Mutational analysis of an antibody Fv against a probable Fe(2+)-trafficking protein

The target is a probable Fe(2+)-trafficking protein from Gammaproteobacteria.

Target sequence: MSRMVFCKKLQKELPALAFQTWPGELGKRVFENISAEAWGQWVNHQTMLINEYRLNPMEQKSKDLIISEMEKFLFGEGSEPPADFVPEGDPNDPLSQEY

Starting Fv, with its heavy chain (HC) and light chain (LC) each numbered sequentially: VH: DVQLQESGPSLVKPSQTLSLTCSVTGDPSSSFYLSWIRKFPGNRLEYMGYVSSDGNTYYNPSLKSRISITRDTSKNQYYLDLNSVTTEDTATYYCANDYLEYWGQGTLVTVSA VL: DIVLTQSPATLSVTPGNSVSLSCRASQSDDGIVHWYQQKSHESPRLLIKATSERASGIPSRFSGSGSGTDFTLSINSVETEDFGMYFCQQYLFLIITFGGGTKLEIK

Folding the sequences together gives this model.
């Protein structure tokens, strides 16, 4: 049975990546939080970005763009905590305990 | 396990198109893309490119004007076309799955008049 | 473009001795390196993935290490079955590059 991860992109338990597919701290974050399925979606997305913008991944501007897009695609960077928190007394809603 | 098998002609004439098929069987742990790699006489390996699961492609810039990689999802087959070949394209051609974990057996293609 | 320089090109060793194979990348970054073994008339076989993780079924005498531009494949107590070609391969931003290879041969 493959290692399972709660995939932050797809919001469910799914088979994890077999190894760290991206270097550095971002790669570690991906390895720990992103399913193989979601990573496959990113591979498709990155391939489209490289082709559409004619990126040269050896150039720093292209690397920065790809990294920024990965963070957005997989983790929704720029997102805030759920702004629609409504304290209705739901015991499974972590924000409901603010009452 | 996944198994990959290359097939196609072993002899191609200069200026023609080299066309190969990779047949994939088994149950891989993941399926992000399928790659083509070639080994020249003298043991130099060259990564040629890939096709992703949605059919998006990446090609080595040295081959970009001549290469096409495609797939037929209903047959679980992948295709390499290399146009306008010369004797310098003589090599053993491999397909490999994600991150080159599993490789086919390879097929030698000789380009000769 | 990334160039991977492997050294030495040929390494002669008596079985039972230990060796280290070098792979140097032309650009300093956090690229991921894989190592492959290819014996005569065989397909490449993945040995080490992600710089240091042995692939399934690979004996513990094989190990990988490195970071930045410098990567090493170590083989402790070389066995006769280990002779052949060794390639490093770097994967960065979906770009894949192979080194020129090191031939490991019997001394």

None of these binders has been made or assayed, and all structures and binding effects are computed predictions.

1. When introduced into the starting Fv, the first parent sequence, HC S52Y/LC H34P is predicted to impair binding. In CDR-H2, HC S52 hydrogen-bonds to target N44. Tyrosine gives up that bond, instead packing on target G40 and N44 and bonding to the backbone of G40 and Q41. In CDR-L1, proline loses the contact of LC H34 with target F19. Either loss could be responsible, and neither mutation is kept.

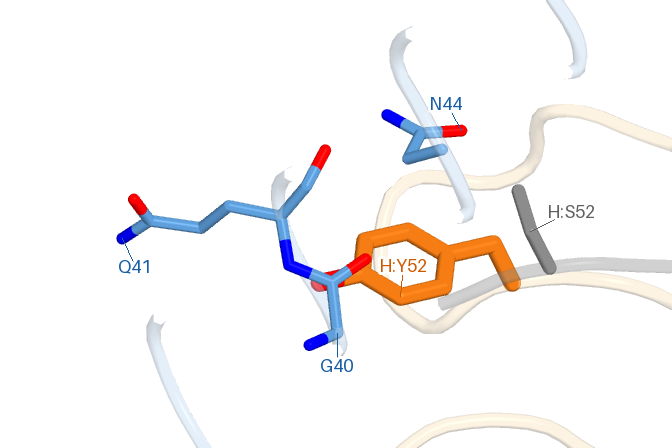
HC S52Y beside target G40, Q41 and N44, with the old side chain in gray, the new one in orange and target residues in blue. Each close-up shows one of several predicted models, with close polar atoms joined by dashes; a bond that most other predictions lack is treated as absent in the text.

2. If HC F32Q/LC I32L is made, the binder is expected to bind worse. HC F32, in CDR-H1, lies against target L17, A36, W39 and G40. Glutamine hydrogen-bonds to the A36 backbone but packs only on W39 and G40. Leucine at LC 32, in CDR-L1, keeps target W22 and P23 while exchanging T21 for Q20. New polar contacts apparently do not make up for the altered nonpolar packing.

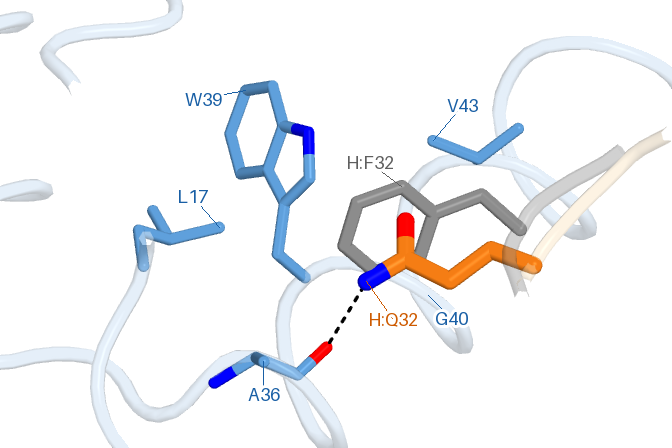
HC F32Q with target L17, A36, W39, G40 and V43.

3. Applied to the parent sequence, HC S52R/LC G31R is predicted to be detrimental to binding. Arginine at HC 52 rests on target N44 without the serine's hydrogen bond, and neighboring HC S53 also loses its bond to N44. LC 31 only grazes target P23 as either glycine or arginine. The disrupted bonding around N44 is the likelier cause.

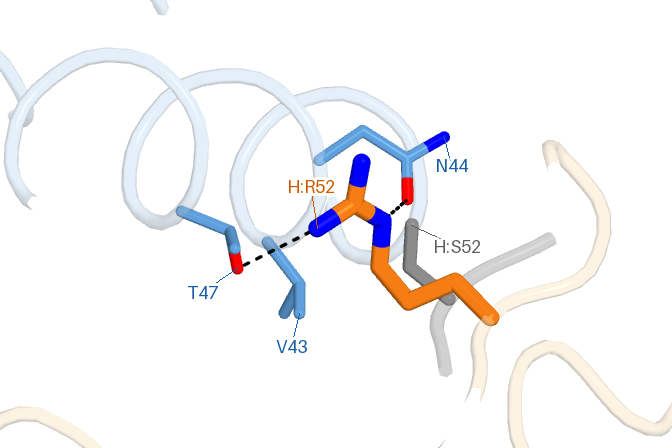
HC S52R with target V43, N44 and T47.

4. In simulations of the complex, the HC Y99N/LC D30N variant is predicted to bind far less favorably than the parent sequence. HC Y99, in CDR-H3, ordinarily packs on target F19 and T21 and hydrogen-bonds to W39, while LC D30 touches target P23. The variant cannot be placed reliably on the target, so its contacts are unknown. Removing a large ring from an aromatic patch is a plausible explanation, though the lost LC charge may also matter.

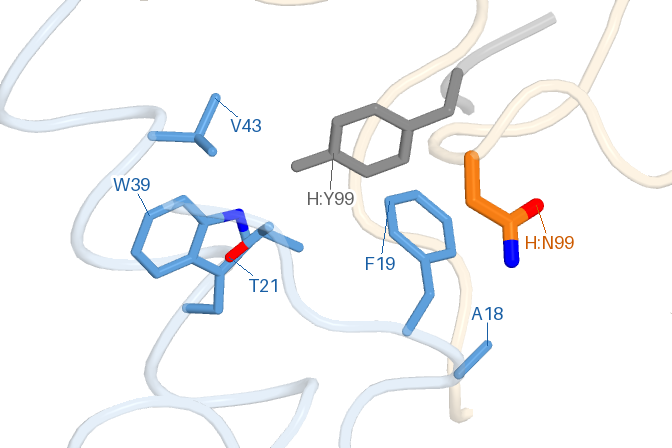
HC Y99N with target A18, F19, T21, W39 and V43.

5. The modelled grip of the HC S52T/S53Y variant on the target tightens. Threonine preserves the hydroxyl bond from HC 52 to target N44 and adds packing, as suits its extra methyl group. Tyrosine at HC 53 trades a hydrogen bond for packing on the same residue. Nearby, HC N56 gains a bond to N44 and HC Y33 reaches target V43, although HC D54 loses its backbone bond and HC F32 shifts from target L17 and W39 toward E37. Closer enclosure of N44 may explain the gain, which belongs to the pair. This variant becomes the parent sequence.

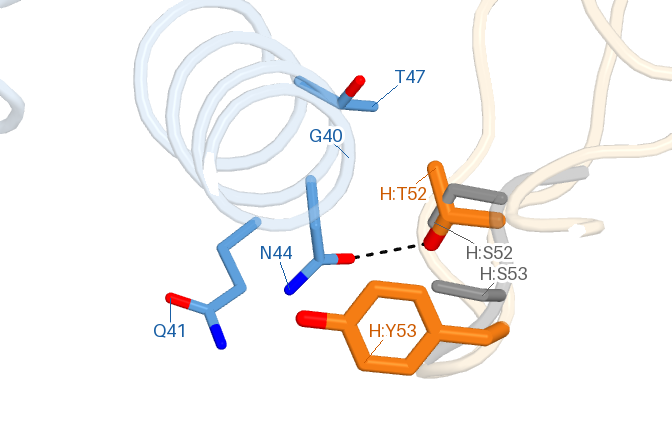
HC S52T/S53Y with target G40, Q41, N44 and T47.

6. Relative to the new parent sequence, HC N56G/LC F93L is expected to bind worse. HC N56 bonds to target N44 and packs on T47 and M48, whereas glycine only brushes T47. LC F93, in CDR-L3, spans target W22, K63, I66 and I67. Leucine retains W22 and I66, reaches P57 and makes a backbone bond to Q46, but lets go of K63 and I67. Both mutations shrink an engaged side chain, and either could carry the cost.

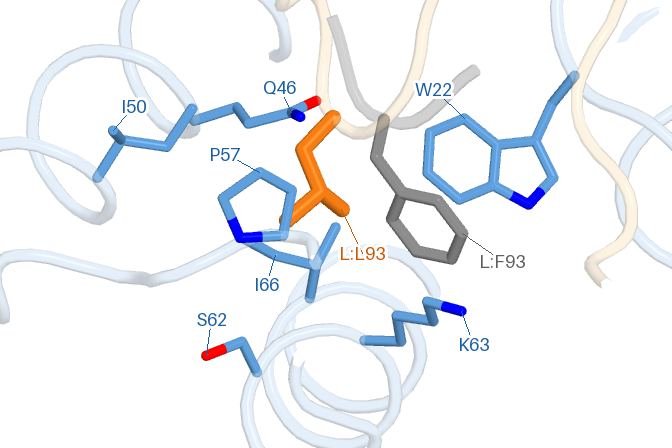
LC F93L with target W22, Q46, P57, K63 and I66.

7. Introducing HC Y99S/LC A50Y is predicted to weaken binding. HC Y99 covers target F19, T21 and W39, of which serine reaches only F19. In CDR-L2, tyrosine at LC 50 packs on and hydrogen-bonds to target Q20 but abandons the alanine's contact with F19. The added ring does not seem to substitute for the one removed.

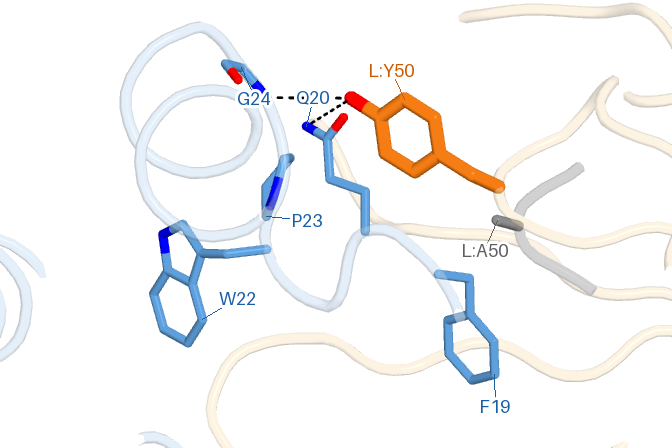
LC A50Y with target F19, Q20, W22 and P23.

8. If HC T52Q/LC L94Q is made, predicted binding is much worse. Glutamine at HC 52 still touches target N44 but no longer bonds to it, and HC Y33, Y50 and Y53 lose their packing on target V43, T47 and N44, respectively. LC L94 normally packs on target V43 and Q46. Its replacement bonds to T47 and the V43 backbone and packs on Q46, T47 and I50. These new bonds may be too little to pay for burying an amide and unsettling the HC contacts.

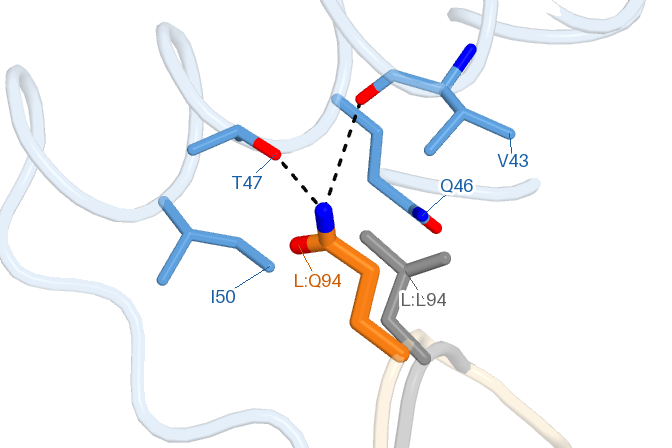
LC L94Q with target V43, Q46, T47 and I50.

9. Applied to the same parent sequence, HC Y99K/LC D29N is predicted to be strongly detrimental. Lysine keeps target F19 but loses T21 and W39, and LC A50 also leaves F19. LC D29, which forms a salt bridge with target K63 in the starting Fv, has no stable contact in this parent sequence, and neither does asparagine. The contacts therefore point to HC 99, where a flexible, charged chain is probably a poor stand-in for a ring.

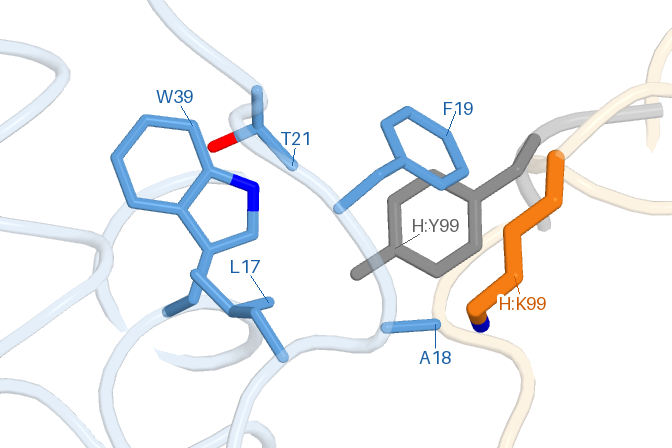
HC Y99K with target L17, A18, F19, T21 and W39.

10. In simulations, the HC Y99E/LC F93L variant is predicted to bind less favorably than the parent sequence. Glutamate, like lysine, holds only target F19, suggesting that neither charge suits this site. Leucine at LC 93 keeps target W22, K63 and I66 and gains P57, but again misses I67. LC K49 acquires a hydrogen bond to the target A18 backbone, which does not offset the losses.

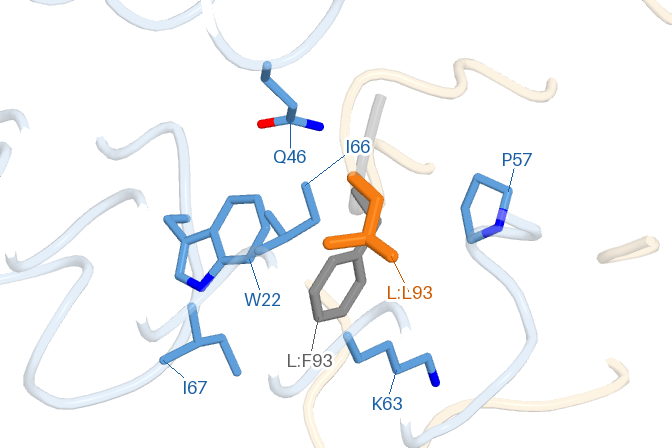
LC F93L with target W22, P57, K63, I66 and I67.

11. The computed grip of the HC F32N/Y99V variant loosens. HC F32 packs on target A36, E37 and G40, whereas asparagine packs only on G40 and bonds to the A36 backbone. Valine at HC 99 touches target F19 but falls short of T21 and W39. Nonpolar character alone may be insufficient there, although the accompanying mutation prevents a firm assignment.

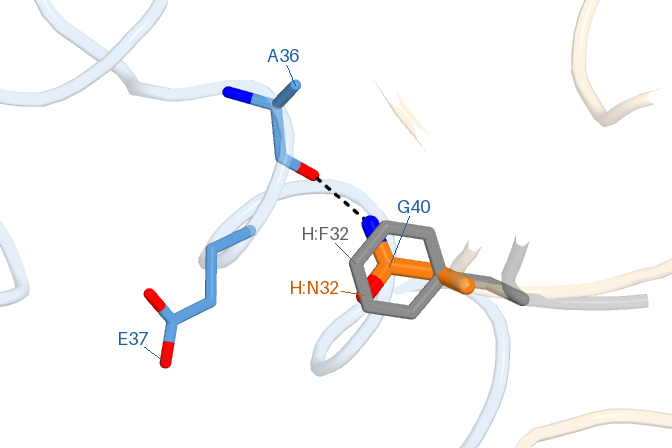
HC F32N with target A36, E37 and G40.

12. Relative to the parent sequence, HC F32N/T57S is predicted to bind worse. HC 57 bonds to target N51 through its backbone, and serine preserves this interaction. Asparagine at HC 32 retains target G40 but loses A36 and E37. Since the visible loss is at HC 32, the aromatic ring probably contributes to binding along this helix.

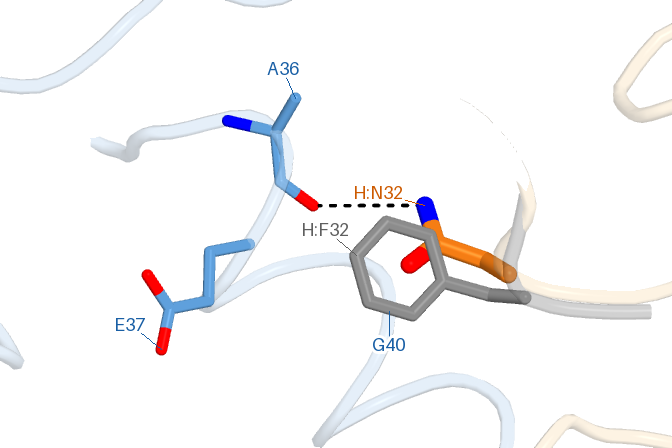
HC F32N, from the F32N/T57S variant, with target A36, E37 and G40.

13. When introduced into the parent sequence, HC S31I/LC L92F is predicted to improve binding. HC 31 has no lasting target contact before or after. Leucine at LC 92 also has none, but phenylalanine reaches target P57, M58 and K63. A broad ring is well suited to proline, methionine and the aliphatic part of lysine. LC F93 additionally packs on target P57, LC L94 on W22 and LC I32 on Q20. LC L92F is the likelier source of the gain, although it is not examined alone. Both mutations pass into the new parent sequence.

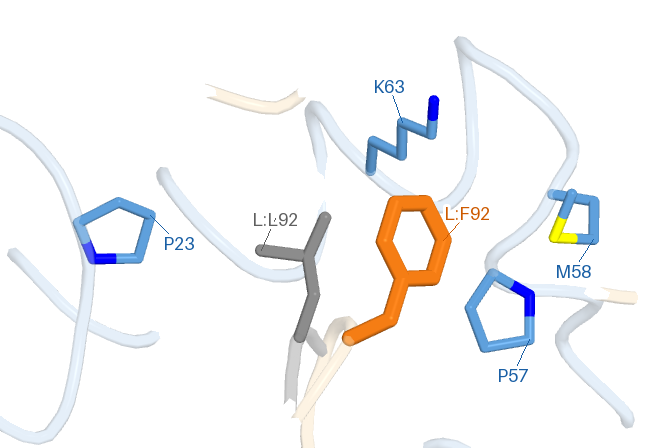
LC L92F with target P23, P57, M58 and K63.

14. If HC F32Y/N56Y is made, the binder is expected to bind about equally well. Tyrosine at HC 32 packs on target E37 and G40 just as phenylalanine does. At HC 56, tyrosine keeps target T47 and M48 and replaces the hydrogen bond to N44 with packing, while HC D54 regains its backbone bond to N44. These exchanges appear to balance, and the parent sequence is retained.

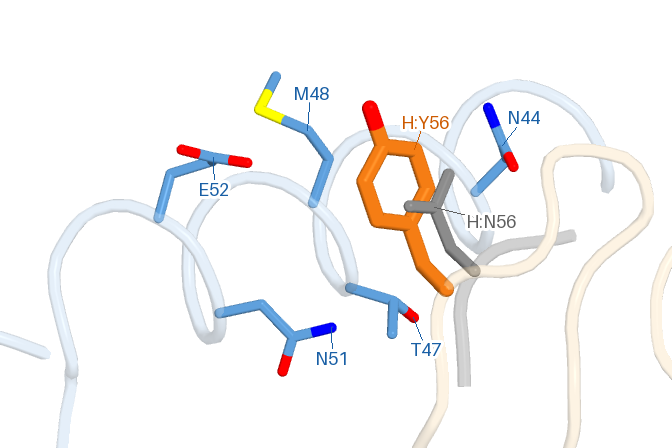
HC N56Y with target N44, T47, M48 and N51.

15. Applied to this binder, LC I32L/A50L is predicted to be highly detrimental. LC I32 packs on target Q20, W22 and P23, but leucine holds only Q20. Leucine at LC 50 keeps target F19 and adds Q20, while LC L94 loses target W22. Because LC I32L retains W22 and P23 in variant 2, branching alone cannot explain their loss. The bulkier LC 50 may help displace this target loop.

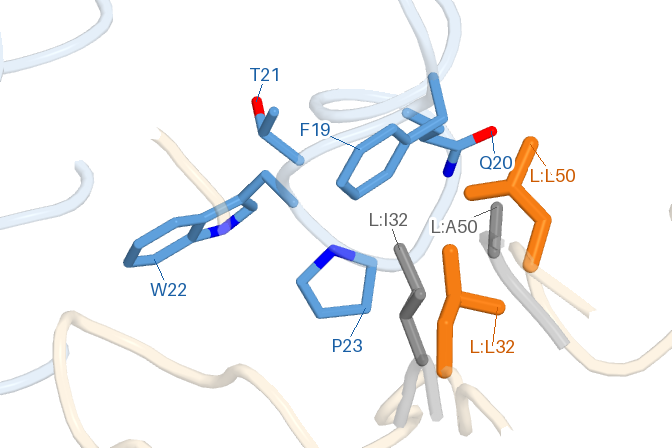
LC I32L/A50L with target F19, Q20, T21, W22 and P23.

16. In simulations, the HC Y50F/Y99W variant is predicted to bind about as favorably as the parent sequence. Tryptophan preserves the contacts of HC 99 with target F19, T21 and W39, consistent with a preference for a large aromatic residue. Phenylalanine at HC 50 still packs on target T47 but loses V43 and the hydroxyl bond to T47. That bond seems dispensable in this combination, though opposing effects could be cancelling. Neither mutation is carried forward.

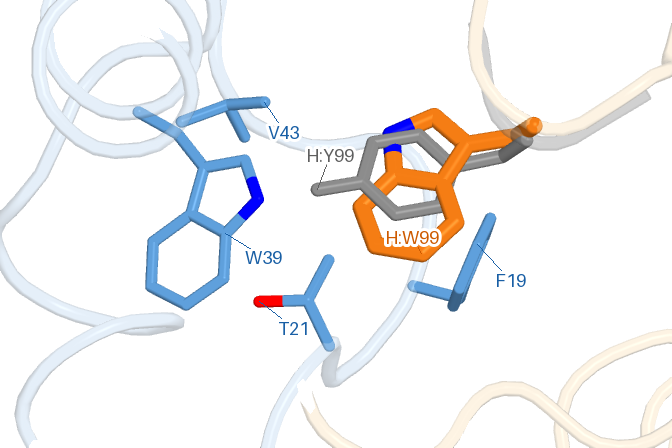
HC Y99W with target F19, T21, W39 and V43.

17. The predicted grip of the HC Y53L/Y58W variant slackens. HC Y53 lies against target Q41 and N44, whereas leucine makes no persistent contact. HC 58 only skims target T47 with either ring. The lost packing at HC 53 is the more evident cause, perhaps because a flat ring fits against amide side chains better than a branched chain does.

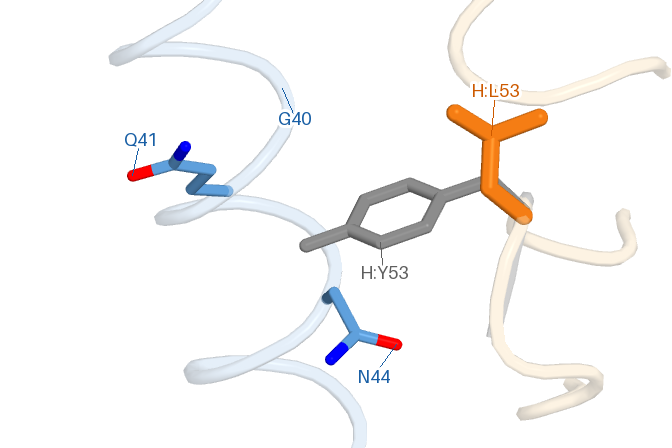
HC Y53L with target G40, Q41 and N44.

18. Relative to the parent sequence, HC Y33H/Y53F is expected to bind about the same. Histidine maintains the contact of HC 33 with target V43, and phenylalanine maintains those of HC 53 with target Q41 and N44. This suggests that the rings matter more than their hydroxyl groups. The parent sequence is unchanged.

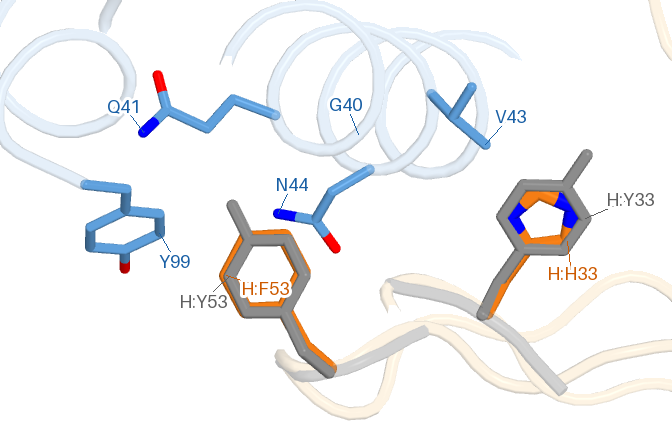
HC Y33H/Y53F with target G40, Q41, V43 and N44.

The best design is variant 13, which carries HC S31I/S52T/S53Y/LC L92F. It has a confidently modelled interface and is predicted to bind far better than the starting Fv.

Final sequence: VH: DVQLQESGPSLVKPSQTLSLTCSVTGDPSSIFYLSWIRKFPGNRLEYMGYVTYDGNTYYNPSLKSRISITRDTSKNQYYLDLNSVTTEDTATYYCANDYLEYWGQGTLVTVSA VL: DIVLTQSPATLSVTPGNSVSLSCRASQSDDGIVHWYQQKSHESPRLLIKATSERASGIPSRFSGSGSGTDFTLSINSVETEDFGMYFCQQYFFLIITFGGGTKLEIK

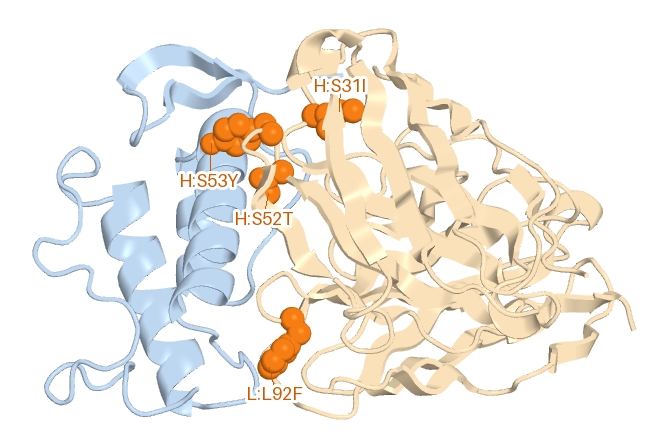
The final complex, with the target in pale blue, the binder in pale orange and side chains that differ from the start as orange spheres.

Because every variant combines two mutations, preferences at single positions remain inferences. Along the target helix containing N44, the predictions favor a small hydroxyl-bearing residue at HC 52, with threonine in the best design, and tyrosine or phenylalanine at HC 53. HC D54 and N56 add hydrogen bonds to target N44, though tyrosine is tolerated at HC 56. Rings at HC 32, 33 and 50 cover target E37, G40, V43 and T47, and the HC 57 backbone bonds to target N51.

Elsewhere, the predictions favor broad nonpolar contact. Tyrosine or tryptophan at HC 99 bridges target F19, T21 and W39. Phenylalanines at LC 92 and 93 together cover target W22, P57, M58, K63, I66 and I67, with LC L94 alongside. LC I32, H34 and A50 fit the target loop from F19 to P23 and are best retained.

The changes to avoid, on these predictions, are long or bulky side chains at HC 52, nonaromatic residues at HC 99, amides in place of HC F32 or LC L94, leucine in place of HC Y53 or LC F93, and added bulk at LC 50. New hydrogen bonds that come at the expense of existing packing generally bring no predicted benefit.